# Side-chain swaps in a nanobody against a TfoX C-terminal domain

The target was a TfoX C-terminal domain-containing protein from Pseudomonadota.

Target sequence: MAAENGRLFPGIGPKSGEMLRAAGITSLPQFRELGSVRAYVMVKRAARENPSLNFKPSLNFLWGLEGLLTGEHWRDIAKNERTSLLLALEEAERNRSSS

Starting nanobody, numbered sequentially along the chain: QVQLVESGGGLVQAGGSLRLSCAASGFTDSIDVMGWYRQAPGKEREFVAAIDWSGGSTYYADSVKGRFTISRDNAKNTVYLQMNSLKPEDTAVYYCAVITYSEGEDPYLRTYWGQGTQVTVSS

The two are predicted to dock like this:
Amino acid sequence: MAAENGRLFPGIGPKSGEMLRAAGITSLPQFRELGSVRAYVMVKRAARENPSLNFKPSLNFLWGLEGLLTGEHWRDIAKNERTSLLLALEEAERNRSSS
Amino acid sequence: QVQLVESGGGLVQAGGSLRLSCAASGFTDSIDVMGWYRQAPGKEREFVAAIDWSGGSTYYADSVKGRFTISRDNAKNTVYLQMNSLKPEDTAVYYCAVITYSEGEDPYLRTYWGQGTQVTVSS
């Protein structure tokens, strides 16, 4: 009936939605609670742990995830939010090391 | 060989000032961000300040806004942290950080850390 990935995560491509689900993110409310940066890190980890997914998340993917939260276009995010998102990504990746 | 050389730490009385410097060398990729983090005994390393290397926009932790100023000298690949109105709570090892992003075949964020410089603020 409907494109399940696109309907769960409107505004991002079906591959991006697939990768969110592969990382265990299965609803928009869950995604909103996690935020773009944590979701990005979770996808990056899932892709590393399961190479058959054949996905290496770029910063364009991060811009898309942030756009899903804010409604802004990914090009505007890449232009105006790059440094703040890079700082948040550094913190999230530093804090994600297994202990 | 990538190097980050911090200087300017020391002992200072509450209300005093210090200026930290960090010179980066040996980088072949463009630097995206330079900044300062700190770690007090028994606490996690925390963000202090950063500067977007090309555009010069600055970012500060709330605890240091209005007291600390980050600046840069792009020609020398050097970042500075002017610390005014120091409080005992500012006592920590201060680490210089350089953040690069590689868009090559394996795009990812990479962070380089200095060895740290001690700042001690006595009451």

Nothing here rests on measurement; every structure and every effect on binding is a prediction.

## CDR2 and target L87

The first candidate carried A50W in the binder's CDR2. If I had to sum up its predicted binding briefly, it would be "far worse". A50 had rested against L87 on a target helix, whereas with tryptophan the binder found no reliable placement. Alanine's methyl group suits a close approach, so the bulky indole probably did not fit. The starting design remained the reference, the best design so far.

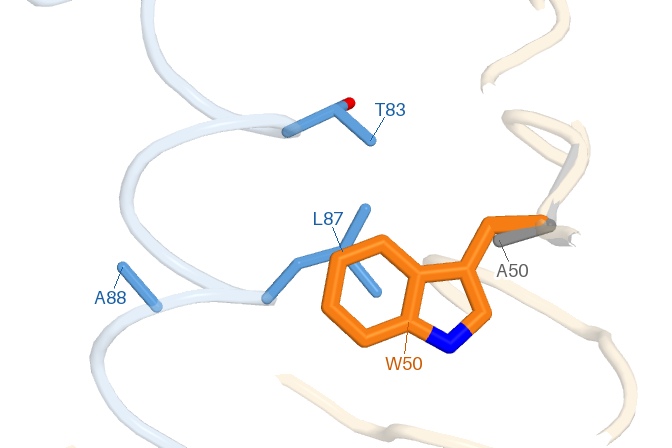
A50W overlaid on the earlier pose near target T83, L87 and A88, with the old side chain in gray, the new one in orange and target residues in blue. These views use one predicted model apiece and draw its polar contacts as dashes; a bond that most other predictions lack is treated as absent in the text.

## CDR3 and the target surface around L59

Next came Y108R in CDR3, for which the computation gave tighter binding. The tyrosine had only grazed target K44, and the arginine made no lasting contact. Nearby, binder P107 came to lie against target S58, while binder L109 lost touch with target E90. These contacts did not clearly explain the gain. The candidate became the reference.

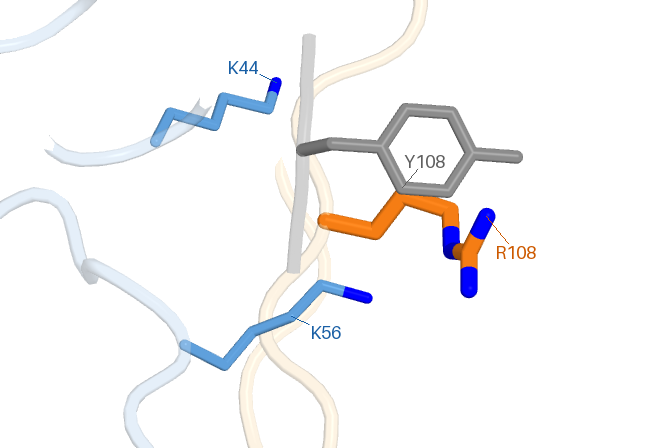
Y108R, shown with target K44 and K56.

Y101V+L109M, both in CDR3, was predicted to outperform the reference. Y101 had leaned on target L59 and hydrogen-bonded to its backbone; valine gave up that bond but touched both L59 and L86. L109 had contacted target L86 and L89, and methionine extended this to L59 and E90. A compact side chain and a flexible one may together have fitted this leucine-rich patch better, though neither swap could be credited alone. Binder E105 also gained a backbone hydrogen bond with target N60, while binder Y37 and D52 lost their bonds to target E90 and T83. Both swaps were carried forward.

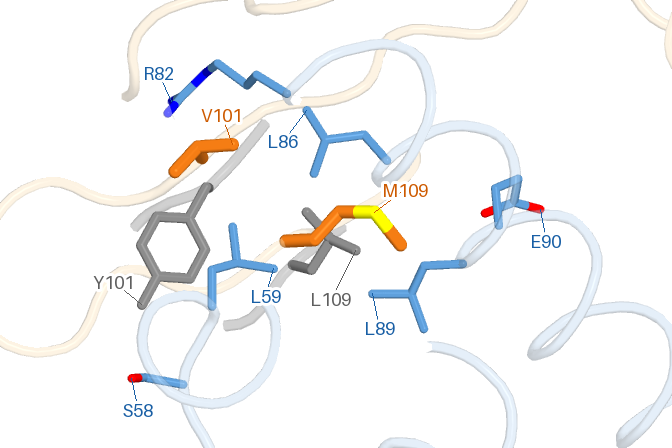
Y101V+L109M among target S58, L59, R82, L86, L89 and E90.

For V101L+E105D, the prediction in a word was "worse". Leucine met the same target residues as valine, L59 and L86, and aspartate preserved the backbone hydrogen bond with target N60. Binder D106 gained hydrogen bonds to target S58 and N60, but binder D32 and P107 lost their packing against target L86 and N60, respectively. The longer side chain at 101 may have disturbed the fit without reaching anything new. The reference stood.

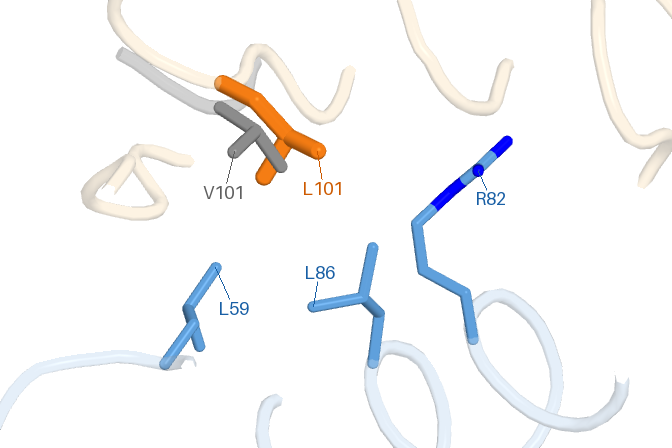
V101L beside target L59, R82 and L86.

## CDR1, CDR2 and the target helix

V33I, in CDR1, left computed binding essentially unaltered. Valine had touched target T83, and isoleucine's extra carbon reached L86 and L87 as well. Binder Y37 recovered its hydrogen bond to target E90, but binder T111 lost its own, and binder D32 drew away from target L86. The gains and losses seemed to cancel, and the swap was not kept.

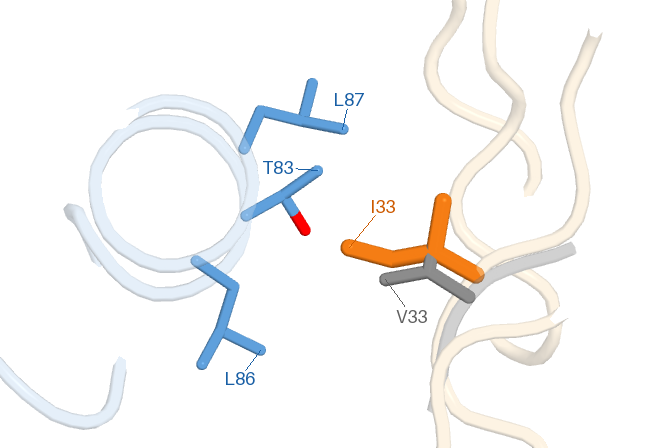
V33I against target T83, L86 and L87.

## CDR3 and the K56 loop

With R108E, the binder was predicted to perform much like the reference. By this stage R108 lay against target K56 and S58 and hydrogen-bonded to the backbone of K56 and P57. Glutamate replaced those contacts with a salt bridge to K56. Since opposite charges scored alike, charge alone was unlikely to be what mattered at this position. Arginine stayed.

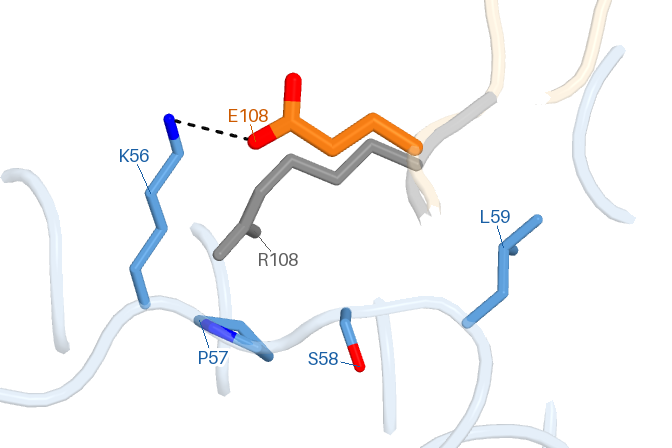
R108E next to target K56, P57, S58 and L59.

## Across the helix and the loop

A short verdict on A50N+Y59I+E105G would be "far worse" in predicted binding. In the reference, binder A50 touched target L87, binder Y59 covered target T83 and L87, and binder E105 made its backbone bond with target N60. The candidate had no dependable pose, so its new contacts could not be read. A polar amide beside a leucine, the loss of an aromatic ring and a more flexible CDR3 were all possible causes. None of the swaps was kept.

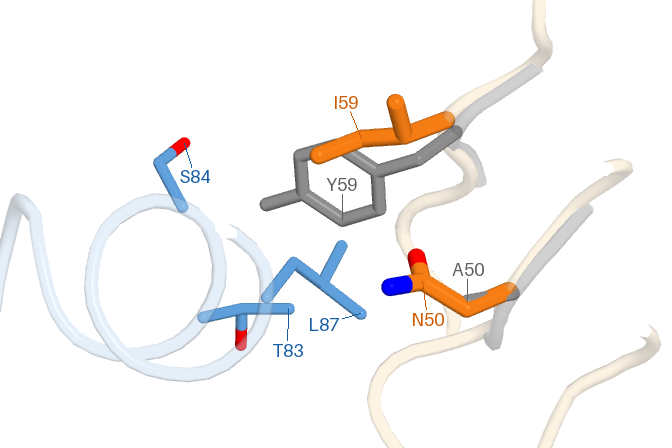
A50N and Y59I overlaid on the earlier pose, near target T83, S84 and L87.

The computation for V33I+D52S+R108Y gave tighter binding. I33 again spanned target T83, L86 and L87. In CDR2, D52 had only brushed target T83, whereas the small, uncharged serine settled against it. Y108 retained arginine's hydrogen bond to the target K56 backbone, lost the one to P57, and lay along K56, P57 and S58. Binder Y37 regained its bond to target E90 as binder T111 lost its own.

Tyrosine at 108 had hardly met the target in the starting design, which suggested that its usefulness depended on the rest of the interface. V33I had been neutral alone, and the other swaps were not isolated here, so the gain belonged to the combination. It became the reference.

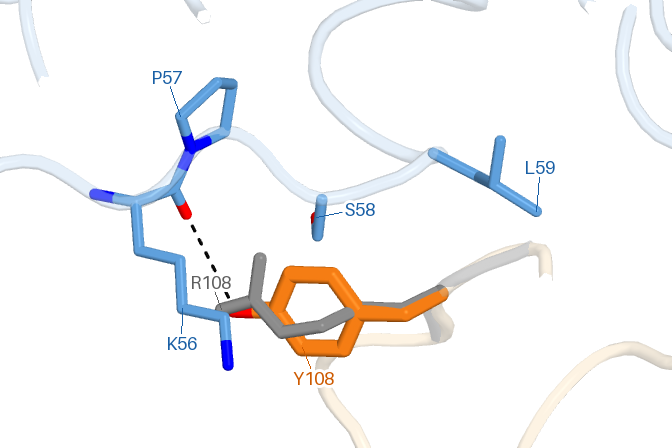
R108Y along target K56, P57, S58 and L59.

D32T+D106L+P107R was predicted to fall far short of the reference. In CDR1, threonine still touched target R82 but could not form aspartate's salt bridge. L106 contacted target S58 as D106 had. R107 kept proline's packing and backbone hydrogen bond with target L59 but no longer touched N60, and binder E105 lost its bond with that residue too. Losing a charge pair and loosening a proline-braced loop could each have hurt. The reference was retained.

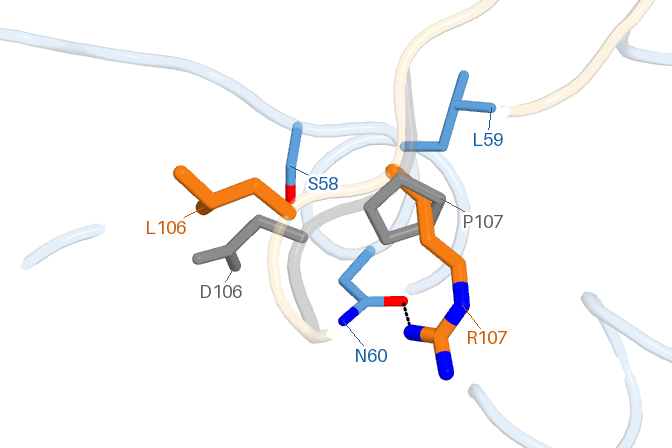
D106L and P107R near target S58, L59 and N60.

I would sum up the prediction for A50P+S52D+V101K as "much worse". The replaced binder residues had rested on target L87, T83 and L59, respectively, and the candidate could not be placed with confidence. Proline can distort a beta strand, and lysine would bring a charge into a leucine patch. Aspartate at 52 had been tolerated in earlier references, making it a less likely cause. The candidate was dropped.

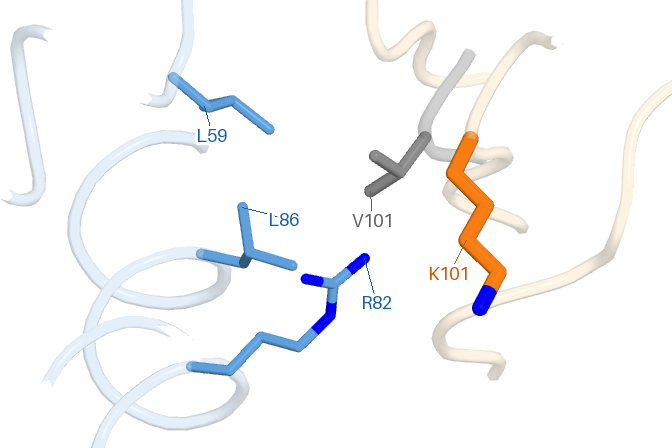
V101K overlaid on the earlier pose, beside target L59, R82 and L86.

Computed binding for I33P+Y108L was much weaker. Proline contacted the same target residues as isoleucine: T83, L86 and L87. Leucine, however, only skimmed target P57, S58 and L59, losing tyrosine's close fit along the loop and its hydrogen bond to the K56 backbone. That was the most visible loss, although proline might also have strained CDR1. Neither swap was adopted.

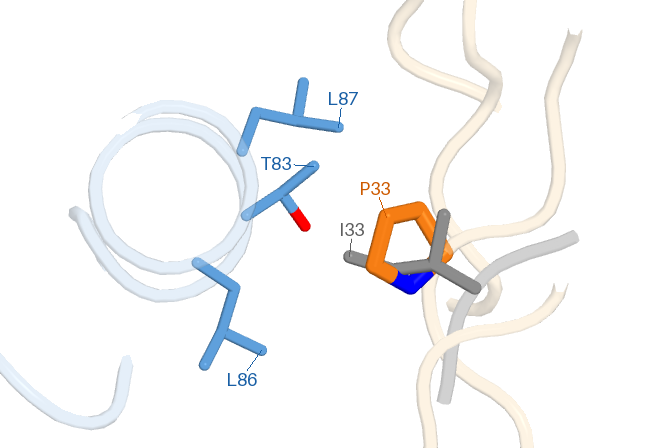
I33P against target T83, L86 and L87.

In the modelling, S52G+Y59W+P107L underperformed the reference by a wide margin. Glycine, lacking a side chain, scarcely reached target T83. Tryptophan kept tyrosine's contacts with target T83 and L87 and added S84. L107 still touched target L59 but lost proline's backbone hydrogen bond to it and the contact with N60. Binder E105, D106 and M109 also lost contacts with target N60, S58 and L59, respectively, consistent with proline having organized this stretch of CDR3. The reference did not change.

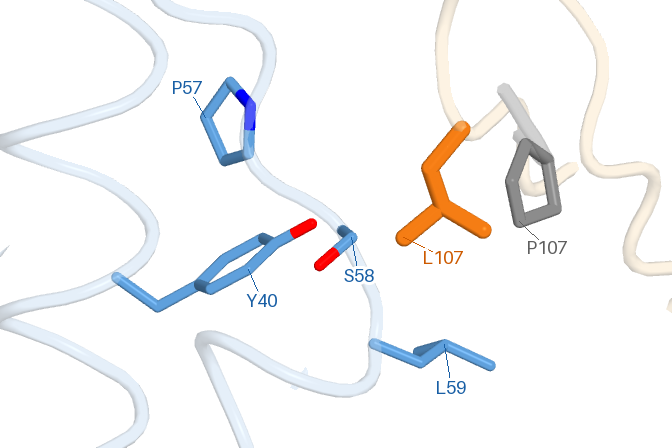
P107L near target Y40, P57, S58 and L59, with the earlier binder overlaid on the new pose.

## CDR3 at the leucine patch and loop

For V101M alone, the predicted verdict was "far worse". Valine in this reference touched target L59, and methionine reached L86 too. Yet the neighbouring contacts rearranged: binder D106 left target S58 for a salt bridge with target K44, binder P107 gained a backbone hydrogen bond with K44, and binder E105 lost its bond with target N60. The longer side chain appeared to push CDR3 into a less favorable position despite the added contacts. Valine stayed.

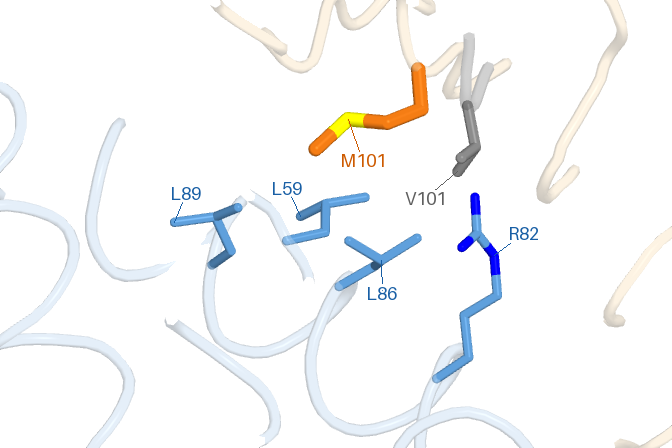
V101M among target L59, R82, L86 and L89.

E105D+D106R came out with about the same computed binding. D105 maintained the backbone hydrogen bond with target N60. R106 touched target S58 as aspartate had and added a hydrogen bond to the target K56 backbone. These positions seemed fairly tolerant of polar replacements, and the result hinted that V101L had been the costly partner of E105D earlier. The reference was kept.

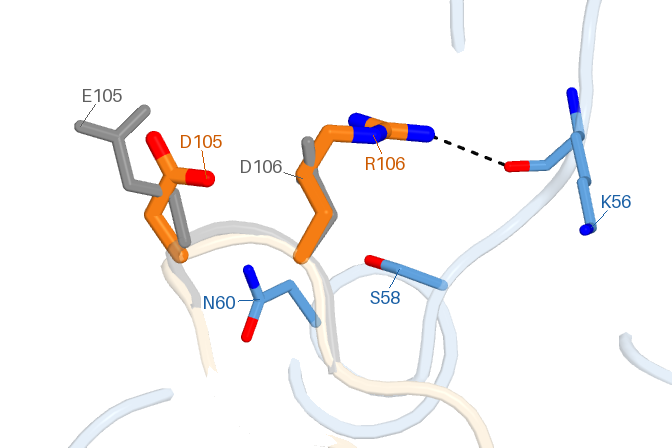
E105D+D106R beside target K56, S58 and N60.

D32N+Y108R+M109R was predicted to perform far below the reference. Asparagine reduced the salt bridge with target R82 to a hydrogen bond. R108 bonded to the backbone of target K56 and P57 but lost the ring's packing on P57 and S58. R109 still lay against target L59, L86 and L89 and formed salt bridges with E90 and E93. Meanwhile, in the framework, binder Y37 lost target E90 and binder R45 lost its backbone bond with target R94. The new charge pairs may not have repaid these losses or the cost of placing a charge beside leucines. The candidate was set aside.

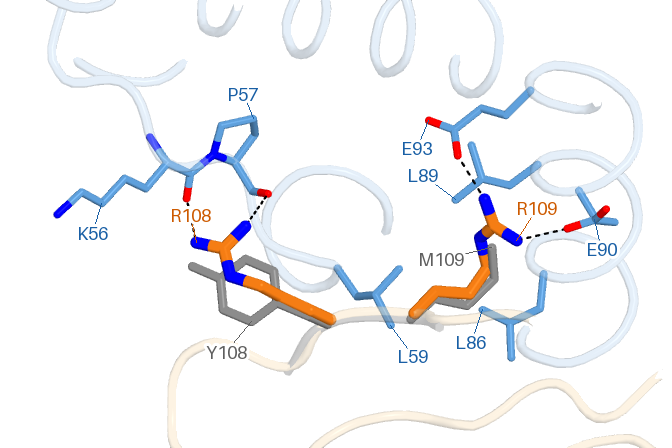
Y108R and M109R with target K56, P57, L59, L86, L89, E90 and E93.

## CDR2 against T83 and L87

For A50L+S52G, the computation gave much weaker binding. Leucine touched target L87 as alanine had, while glycine gave up most of serine's contact with target T83. The binder shifted, separating its I33 from target L86 and its Y37 from target E90. As with tryptophan, extra bulk at 50 was a plausible cause, although the glycine could have contributed. The reference held.

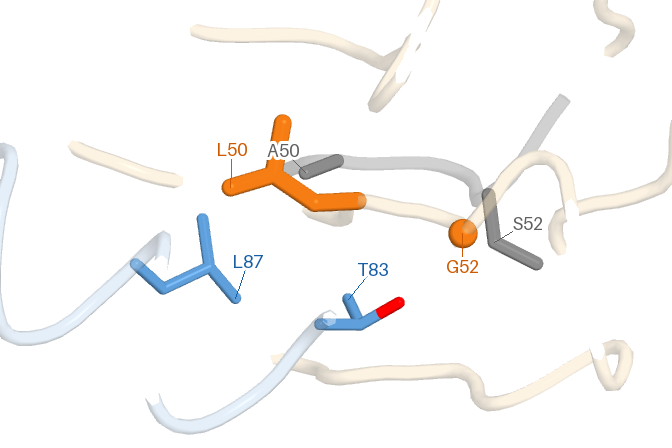
A50L+S52G facing target T83 and L87.

## CDR3 near L59 and S58

In a word, V101Y+D106S was predicted to be worse. Valine had contacted target L59; tyrosine also reached target R82 and W63, hydrogen-bonding to the latter. Serine made only glancing contact with target S58, where aspartate had packed. Binder Y108 lost its hold on target K56, so accommodating the ring may have cost contacts further along CDR3, though the serine could also have been responsible. Neither swap was kept.

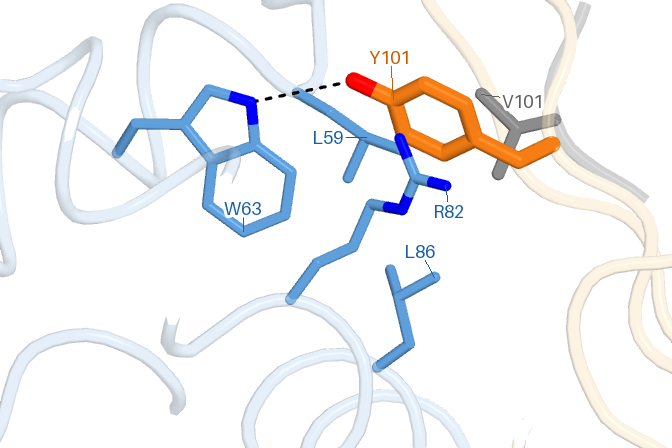
V101Y among target L59, W63, R82 and L86.

## The complex and the target's preferences

The best design overall was the reference established by V33I+D52S+R108Y. It differed from the start by V33I+D52S+Y101V+L109M, with position 108 back at tyrosine. Its predicted binding was far better than that of the start, and its interface was modelled with confidence.

Final sequence: QVQLVESGGGLVQAGGSLRLSCAASGFTDSIDIMGWYRQAPGKEREFVAAISWSGGSTYYADSVKGRFTISRDNAKNTVYLQMNSLKPEDTAVYYCAVITVSEGEDPYMRTYWGQGTQVTVSS

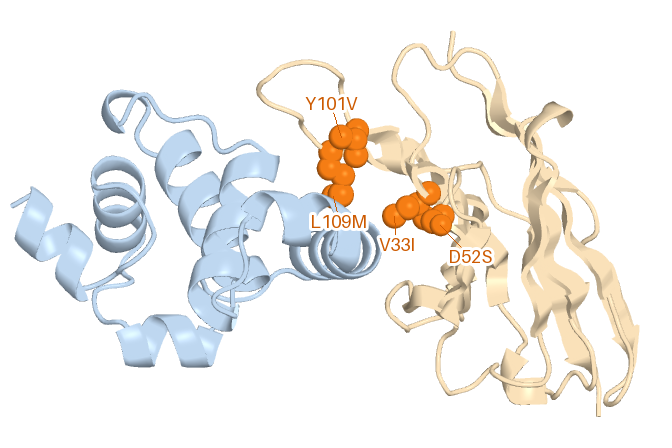
The final complex, with the target in pale blue, the binder in pale orange and side chains that differ from the start as orange spheres.

The predictions favored closely fitted nonpolar side chains over the target's leucines: binder I33 across T83, L86 and L87, compact V101 against L59, and flexible M109 across L59, L86 and L89. In CDR2 they favored tiny A50 against target L87 and small S52 against target T83, with binder Y59 and F47 also covering L87.

Around that core, the favored design had an acidic D32 paired with target R82, and framework Y37 and R45 holding target E90 and R94. Along the target loop, it used P107 for a backbone bond with L59 and Y108 to lie over K56, P57 and S58. Binder positions 105 and 106 allowed some polar variation.

The predictions argued against enlarging binder positions 50 or 101. Less directly, since these swaps came in combinations, they disfavored glycine at 52, leucine at 108, positive charges at 101 or 109, and removing D32 or P107. Added contacts were a poor guide when they came at the expense of the surrounding fit.